Student: The target is an XRE family transcriptional regulator from Hyphomicrobiales.

Target sequence: MEARKLVGWNVRRLRVAEPYTIEELAEKAGVDGSFLARLERGQVNVGVVILDRLRRALGVRLTELFVEPAPGEKPPRPLPPGRRPRQSKSARR

Starting minibinder: GDDDDDEDNKIYLFKVRNKKTGKTYYVLFITEKDDDGEDYLEMIIFDEDDEKIFFEAYDDDLSPDDAAKLALLTLAEIFNADVSDLEVYVLYAN

Computed backbone of the complex, before any changes:
Amino acid sequence: MEARKLVGWNVRRLRVAEPYTIEELAEKAGVDGSFLARLERGQVNVGVVILDRLRRALGVRLTELFVEPAPGEKPPRPLPPGRRPRQSKSARR
Amino acid sequence: GDDDDDEDNKIYLFKVRNKKTGKTYYVLFITEKDDDGEDYLEMIIFDEDDEKIFFEAYDDDLSPDDAAKLALLTLAEIFNADVSDLEVYVLYAN
């Protein structure tokens, strides 16, 4: 699988598993939300700094970003809206 | 449409095991472009505890075989180990 598609597939898989919305992961990783959305679709190259930020935000090892899907394995589906706690930045955020 | 989509960077990921110590390292190579549009190579080494233990940038692009050799030599130097005690496994290279 092409590198940017593999990374995007894994970032989406891991984000959905947490779960995080795109906005929540982007904020945690210090990246732009629309950049993250394109990254998950395999539409952008990522550098080592972005990879390191994402794996730290997801709480995974770097190798988790390069797990190849089984042949024919389908990508994870996006979570529907409302799966996460409502805004909770009341305390000192 | 998208006939010139060769902007994908190269990424190599290796697992290197020291047979004598049982320790494992992960070595990431990633190509990026500088401000002039020329490729350069970054290497990052992580230990089993996800700690970054080495980082270096290189002007040359490398084949996966040459990158694996560089990873082995670098780890041997860092840890004063025999290269013959290091085993490399390709986790990803495209």

Tutor: All structures and binding effects here come from prediction rather than measurement.

Student: With Y26->F and I30->L in the binder, is binding tightened or loosened?

Tutor: Loosened, the predictions say. On the binder's second strand, Y26 rests against target T63, and I30 against target G47 and V48. Losing a hydroxyl or shifting a branch may spoil the fit, but the variant has no reliable pose to show which.

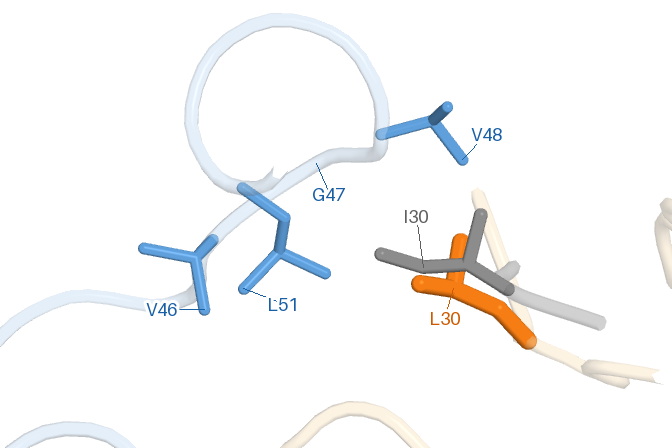
I30->L beside target G47, V48 and L51, with the old side chain gray, the new one orange and the target blue. In every panel, a dashed line is a polar contact in that particular model; the description keeps to bonds found in a majority of the models.

Student: Do N9->S and L13->D give stronger binding than the reference, the best design so far?

Tutor: No, predicted binding weakens sharply. Loop residue N9 hydrogen-bonds to target N45 and the V46 backbone, while first-strand L13 meets target T63 and F66. The new pose is uncertain, but a charge against that aromatic ring is plausibly costly, and serine may contribute.

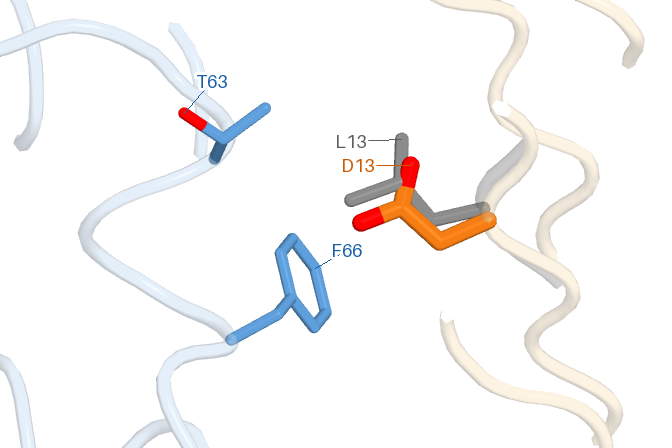
L13->D near target T63 and F66, overlaid on the earlier pose.

Student: Does N9->V alone improve complementarity?

Tutor: No, modelled binding worsens, with no dependable pose. Valine lacks the amide that probably links N9 to the target V46 backbone, which may matter in this design.

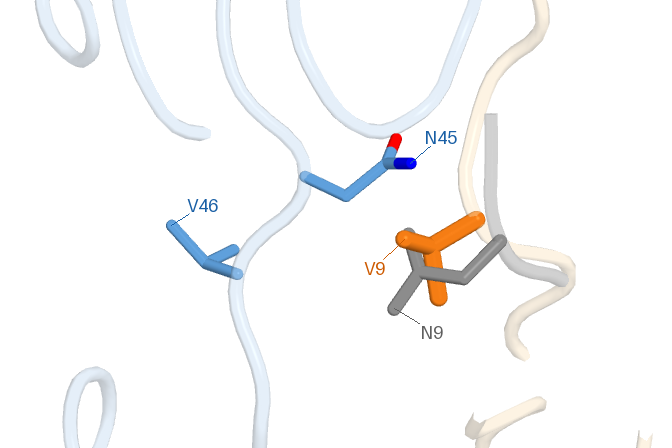
N9->V beside target N45 and V46.

Student: Does F46->I tighten or loosen binding?

Tutor: It is predicted to loosen it. F46, on the third strand, lies against target L62. Isoleucine is also hydrophobic but may lack the ring's reach, though its placement is unresolved.

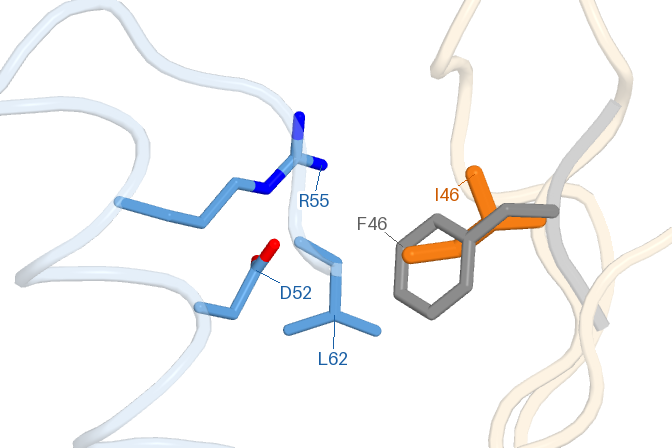
F46->I near target D52, R55 and L62.

Student: Do Y26->V and E32->Q strengthen binding?

Tutor: No, computed binding roughly matches the reference. Valine still touches target T63, so the ring seems dispensable here. Second-strand residue 32 only grazes target G47 and V48 either way. Binder E48 loses its backbone hydrogen bond to target R61, at little apparent net cost.

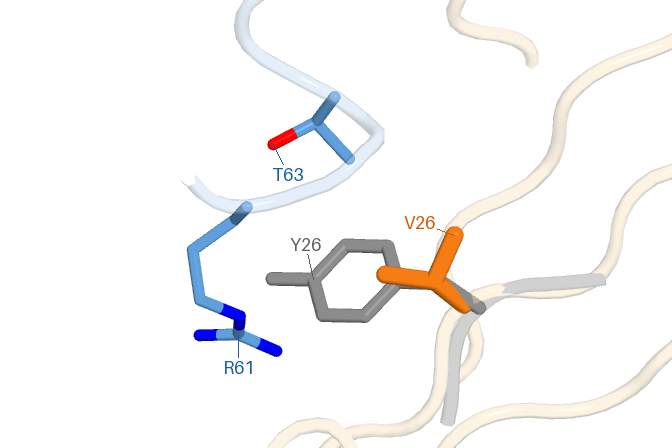
Y26->V near target R61 and T63.

Student: Do I30->V and E32->S improve the fit?

Tutor: No, predicted binding worsens. Both shorten side chains facing target G47 and V48, perhaps leaving that patch less covered. The pose is uncertain, and neither mutation can be singled out.

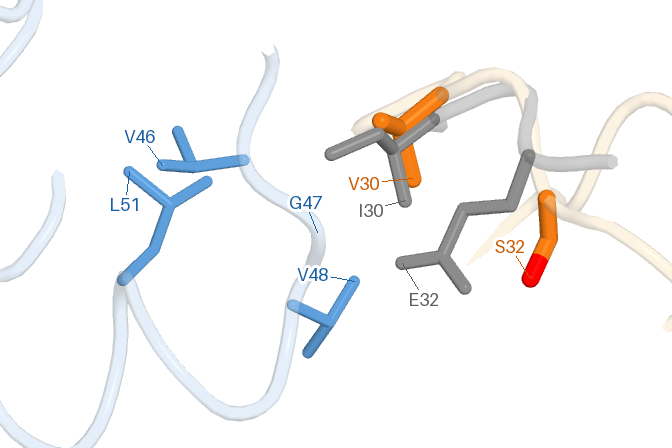
I30->V and E32->S near target G47 and V48.

Student: With D5->P and L28->A, is binding tighter or looser?

Tutor: Much looser, as modelled, with no trustworthy pose. Loop residue D5 only brushes target R4, whereas second-strand L28 nestles against target L62 and F66. A hollow left by alanine is my suspect, though proline may contribute.

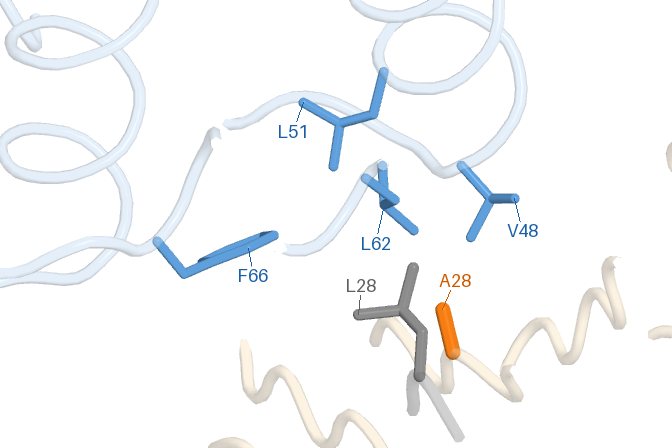
L28->A near target L51, L62 and F66.

Student: Do D8->V and L28->R bring stronger binding?

Tutor: No, expected binding falls steeply. Loop residue D8 lies against target E2, A3 and R4. The variant cannot be placed reliably, but arginine at 28 would press a charge against hydrophobic target L62 and F66. Valine's share is unknown.

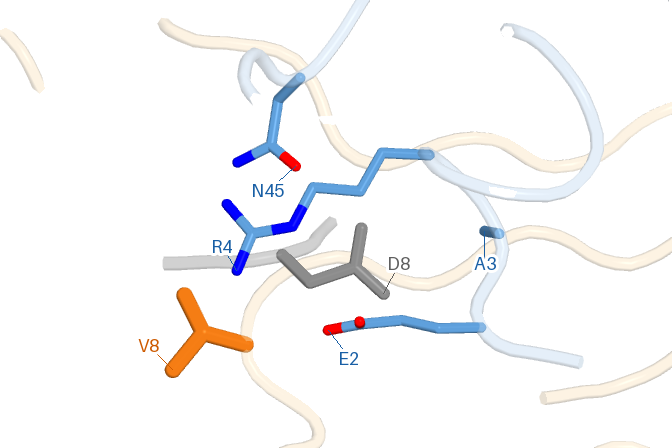
D8->V near target E2, A3 and R4, overlaid on the earlier pose.

Student: Does D8->P improve complementarity?

Tutor: Yes, predicted binding improves, and this becomes the reference. Proline gives up target A3 but stays against E2 and R4, and binder D3 gains a salt bridge to target R38. Removing a negative charge beside target E2 probably helps, as might a stiffer loop.

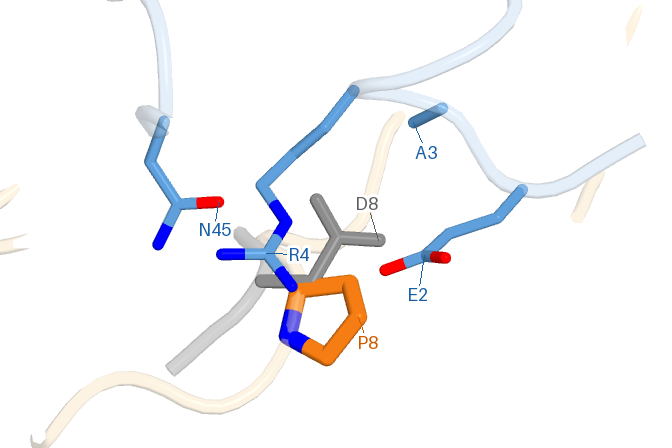
D8->P beside target E2, A3 and R4.

Student: Do E32->A and E42->Q tighten or loosen binding?

Tutor: They loosen it, by the prediction. In this reference E32 hydrogen-bonds to the target V48 backbone, a link alanine loses. Third-strand residue 42 skims target V48 before and after. The bridge from binder D3 to target R38 also goes, so lost polar contacts may be responsible.

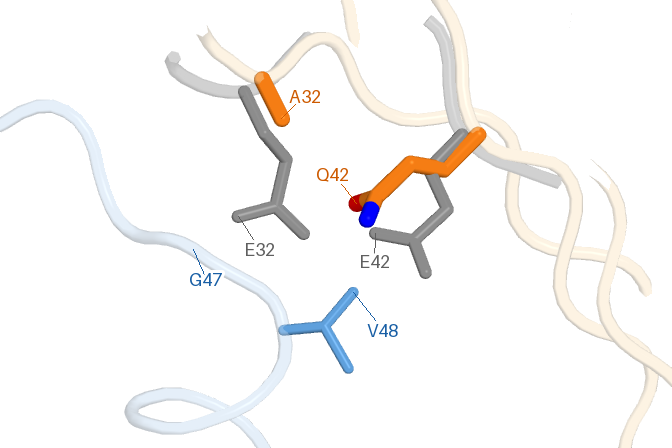
E32->A and E42->Q near target G47 and V48.

Student: Do R17->I and I44->A outdo the reference?

Tutor: Yes, predicted binding is far stronger, and both carry forward. First-strand residue 17 has no lasting target contact either way. Third-strand residue 44 still touches target V48 as alanine. Binder E42 now hydrogen-bonds to the target V48 backbone, binder E32 switches to the G47 backbone, and binder D4 gains a salt bridge to target R38. Less bulk may let the target settle closer, but the round cannot apportion credit.

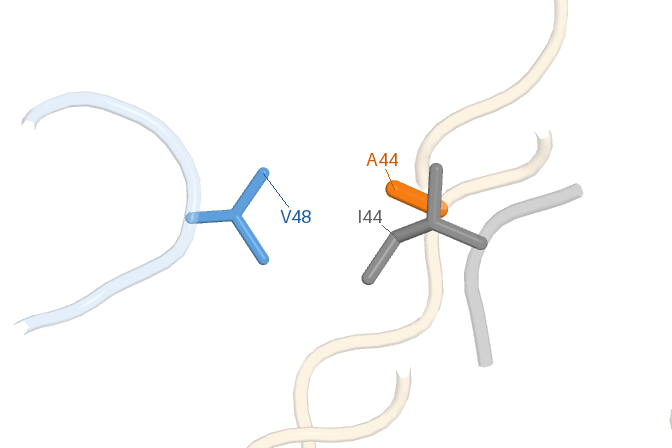
I44->A beside target V48.

Student: Do I11->M and F55->H improve the fit?

Tutor: Yes, modelled binding improves, making this the reference. First-strand I11 touches target A3 and F66; flexible methionine keeps both and also reaches V7 and L51. On the fourth strand, histidine meets target V48 as phenylalanine does. Binder D4 loses its salt bridge. Fuller hydrophobic contact may explain the gain, though methionine is not tested alone.

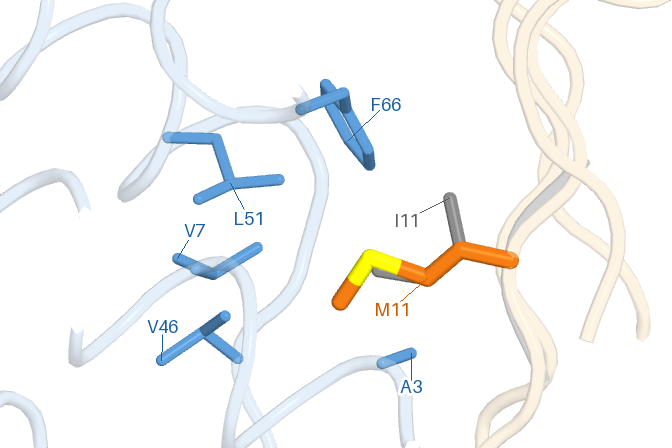
I11->M among target A3, V7, L51 and F66.

Student: With N9->V and F46->W, is binding tightened or loosened?

Tutor: Seemingly neither, in the predictions. Valine keeps the backbone hydrogen bond to target N45 but loses the link to V46. Tryptophan retains phenylalanine's contacts with target D52 and L62, adding V48 and a hydrogen bond to D52. That may offset valine, or this reference may simply tolerate it better.

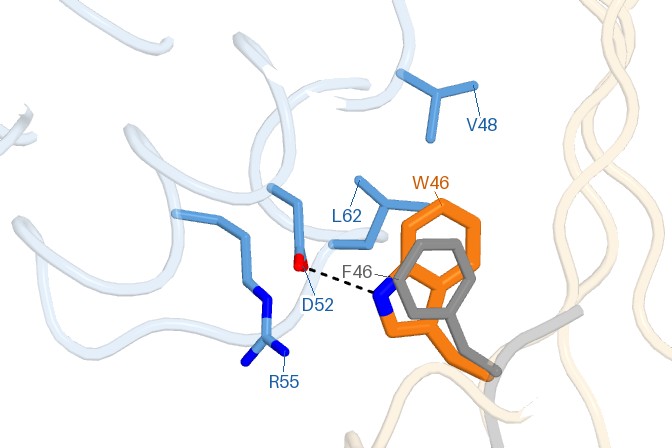
F46->W near target V48, D52 and L62.

Student: Do N9->Y and D50->R strengthen binding?

Tutor: No, computed binding is far weaker, and the pose is unresolved. Loop residue D50 makes a salt bridge with target R61 and a backbone hydrogen bond to target R55. Arginine would face two like charges, and tyrosine may crowd target N45. Either could hurt.

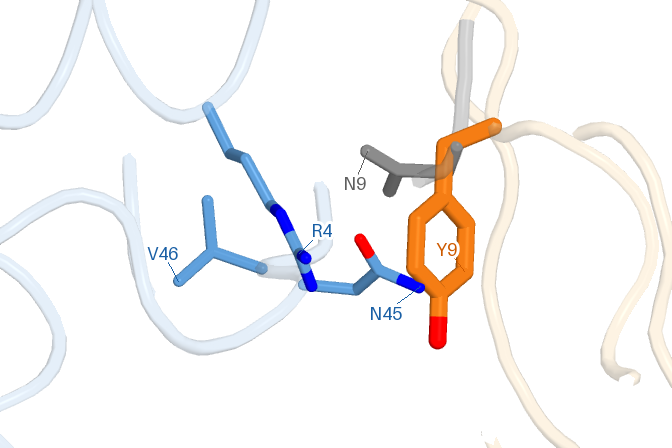
N9->Y near target N45 and V46, overlaid on the earlier pose.

Student: Does E48->D improve complementarity?

Tutor: No, predicted binding is about unchanged. This loop residue keeps its backbone hydrogen bond to target R61 and adds a salt bridge to it. The contacts do not explain why that brings no gain.

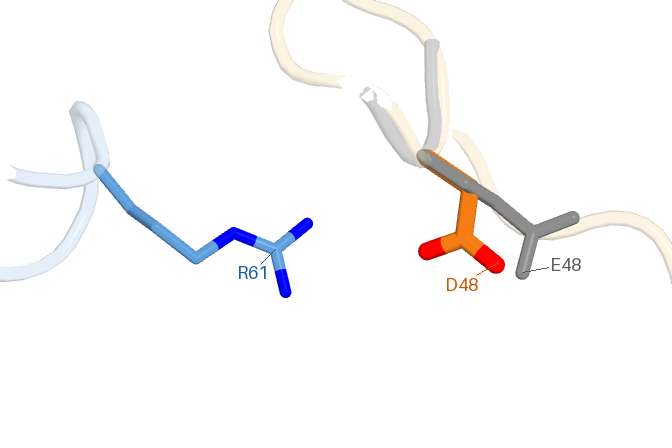
E48->D beside target R61.

Student: Do E42->N and F46->Q tighten or loosen binding?

Tutor: They loosen it greatly, as modelled. Asparagine still touches target V48 but loses the backbone hydrogen bond. Glutamine stays against target L62 and bonds to its backbone, but leaves D52. Binder M11 loses target L51, A44 loses target V48, and D50 loses its bond to target R55. New hydrogen bonds from binder D5 and E32 apparently cannot make up for this poorer fit.

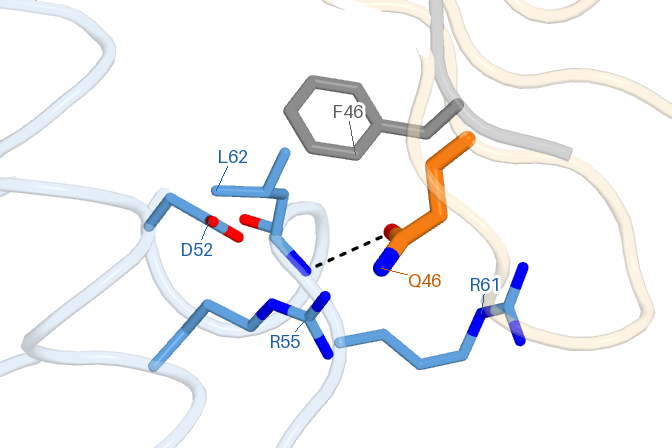
F46->Q near target D52, R55 and L62.

Student: Do I30->V and L41->V give stronger binding?

Tutor: No, expected binding about equals the reference. Valine at 30 keeps target V48 but loses G47, and third-strand residue 41 makes no persistent contact either way. The earlier setback with I30->V may therefore reflect E32->S or the different reference.

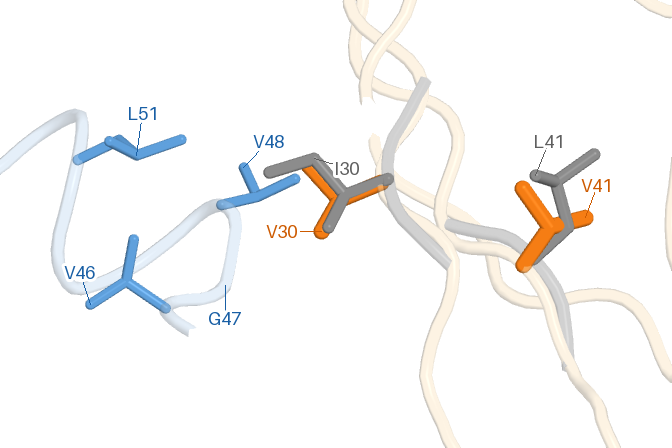
I30->V and L41->V, with target G47 and V48.

Student: Does T24->S improve the fit?

Tutor: No, modelled binding is essentially unchanged. Neither side chain at this second-strand position engages the target steadily, so dropping a methyl group probably matters little.

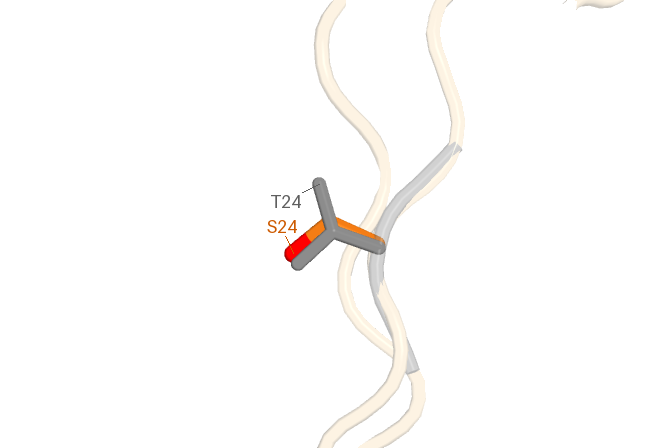
T24->S, with the old binder overlaid on the new pose and no target residue close enough to draw.

Student: With N94->Q, is binding tightened or loosened?

Tutor: Neither, the predictions suggest. N94, ending the fifth strand, hydrogen-bonds to the target M1 backbone, while glutamine only brushes target M1, E2 and A3. That bond between chain ends seems expendable.

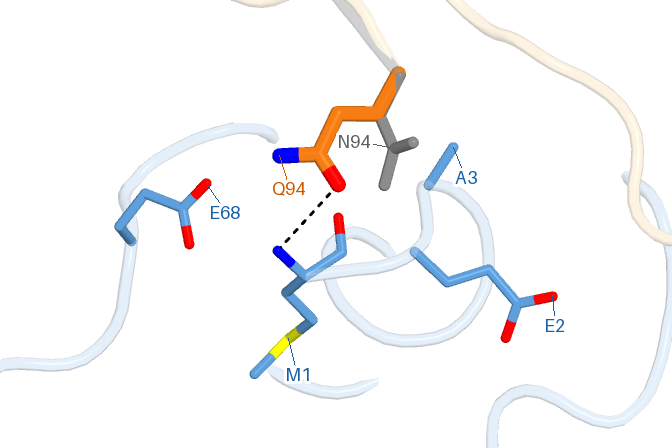
N94->Q near target M1, E2 and A3.

Student: Which design is best overall?

Tutor: The one carrying D8->P, I11->M, R17->I, I44->A and F55->H. It is predicted to bind far better than the start, with a confidently modelled interface.

Its sequence: GDDDDDEPNKMYLFKVINKKTGKTYYVLFITEKDDDGEDYLEMAIFDEDDEKIFHEAYDDDLSPDDAAKLALLTLAEIFNADVSDLEVYVLYAN

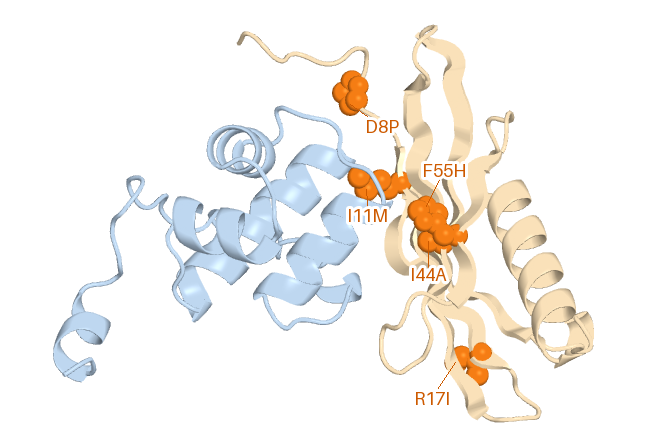
The whole final complex, target pale blue and binder pale orange, with side chains that differ from the start as orange spheres.

Student: What does this target want from a binder?

Tutor: The predictions favor hydrophobic side chains over target A3, V7, L51, L62 and F66, supplied by binder M11, L13, L28 and an aromatic ring at 46. Binder Y92, never varied, also covers target A3, L6 and F66. Around target V48 they favor isoleucine or valine at 30, a small residue at 44 and glutamate at 42 to bond with the backbone.

In the loops, they favor proline at 8 beside target E2, asparagine at 9 against target N45 and V46, and acids facing target arginines, notably D50 at R61.

They disfavor designs with a charge at 13 or 28, alanine at 28, isoleucine or glutamine at 46, or arginine at 50. Much of this evidence comes from paired mutations, so the role of each position remains an inference.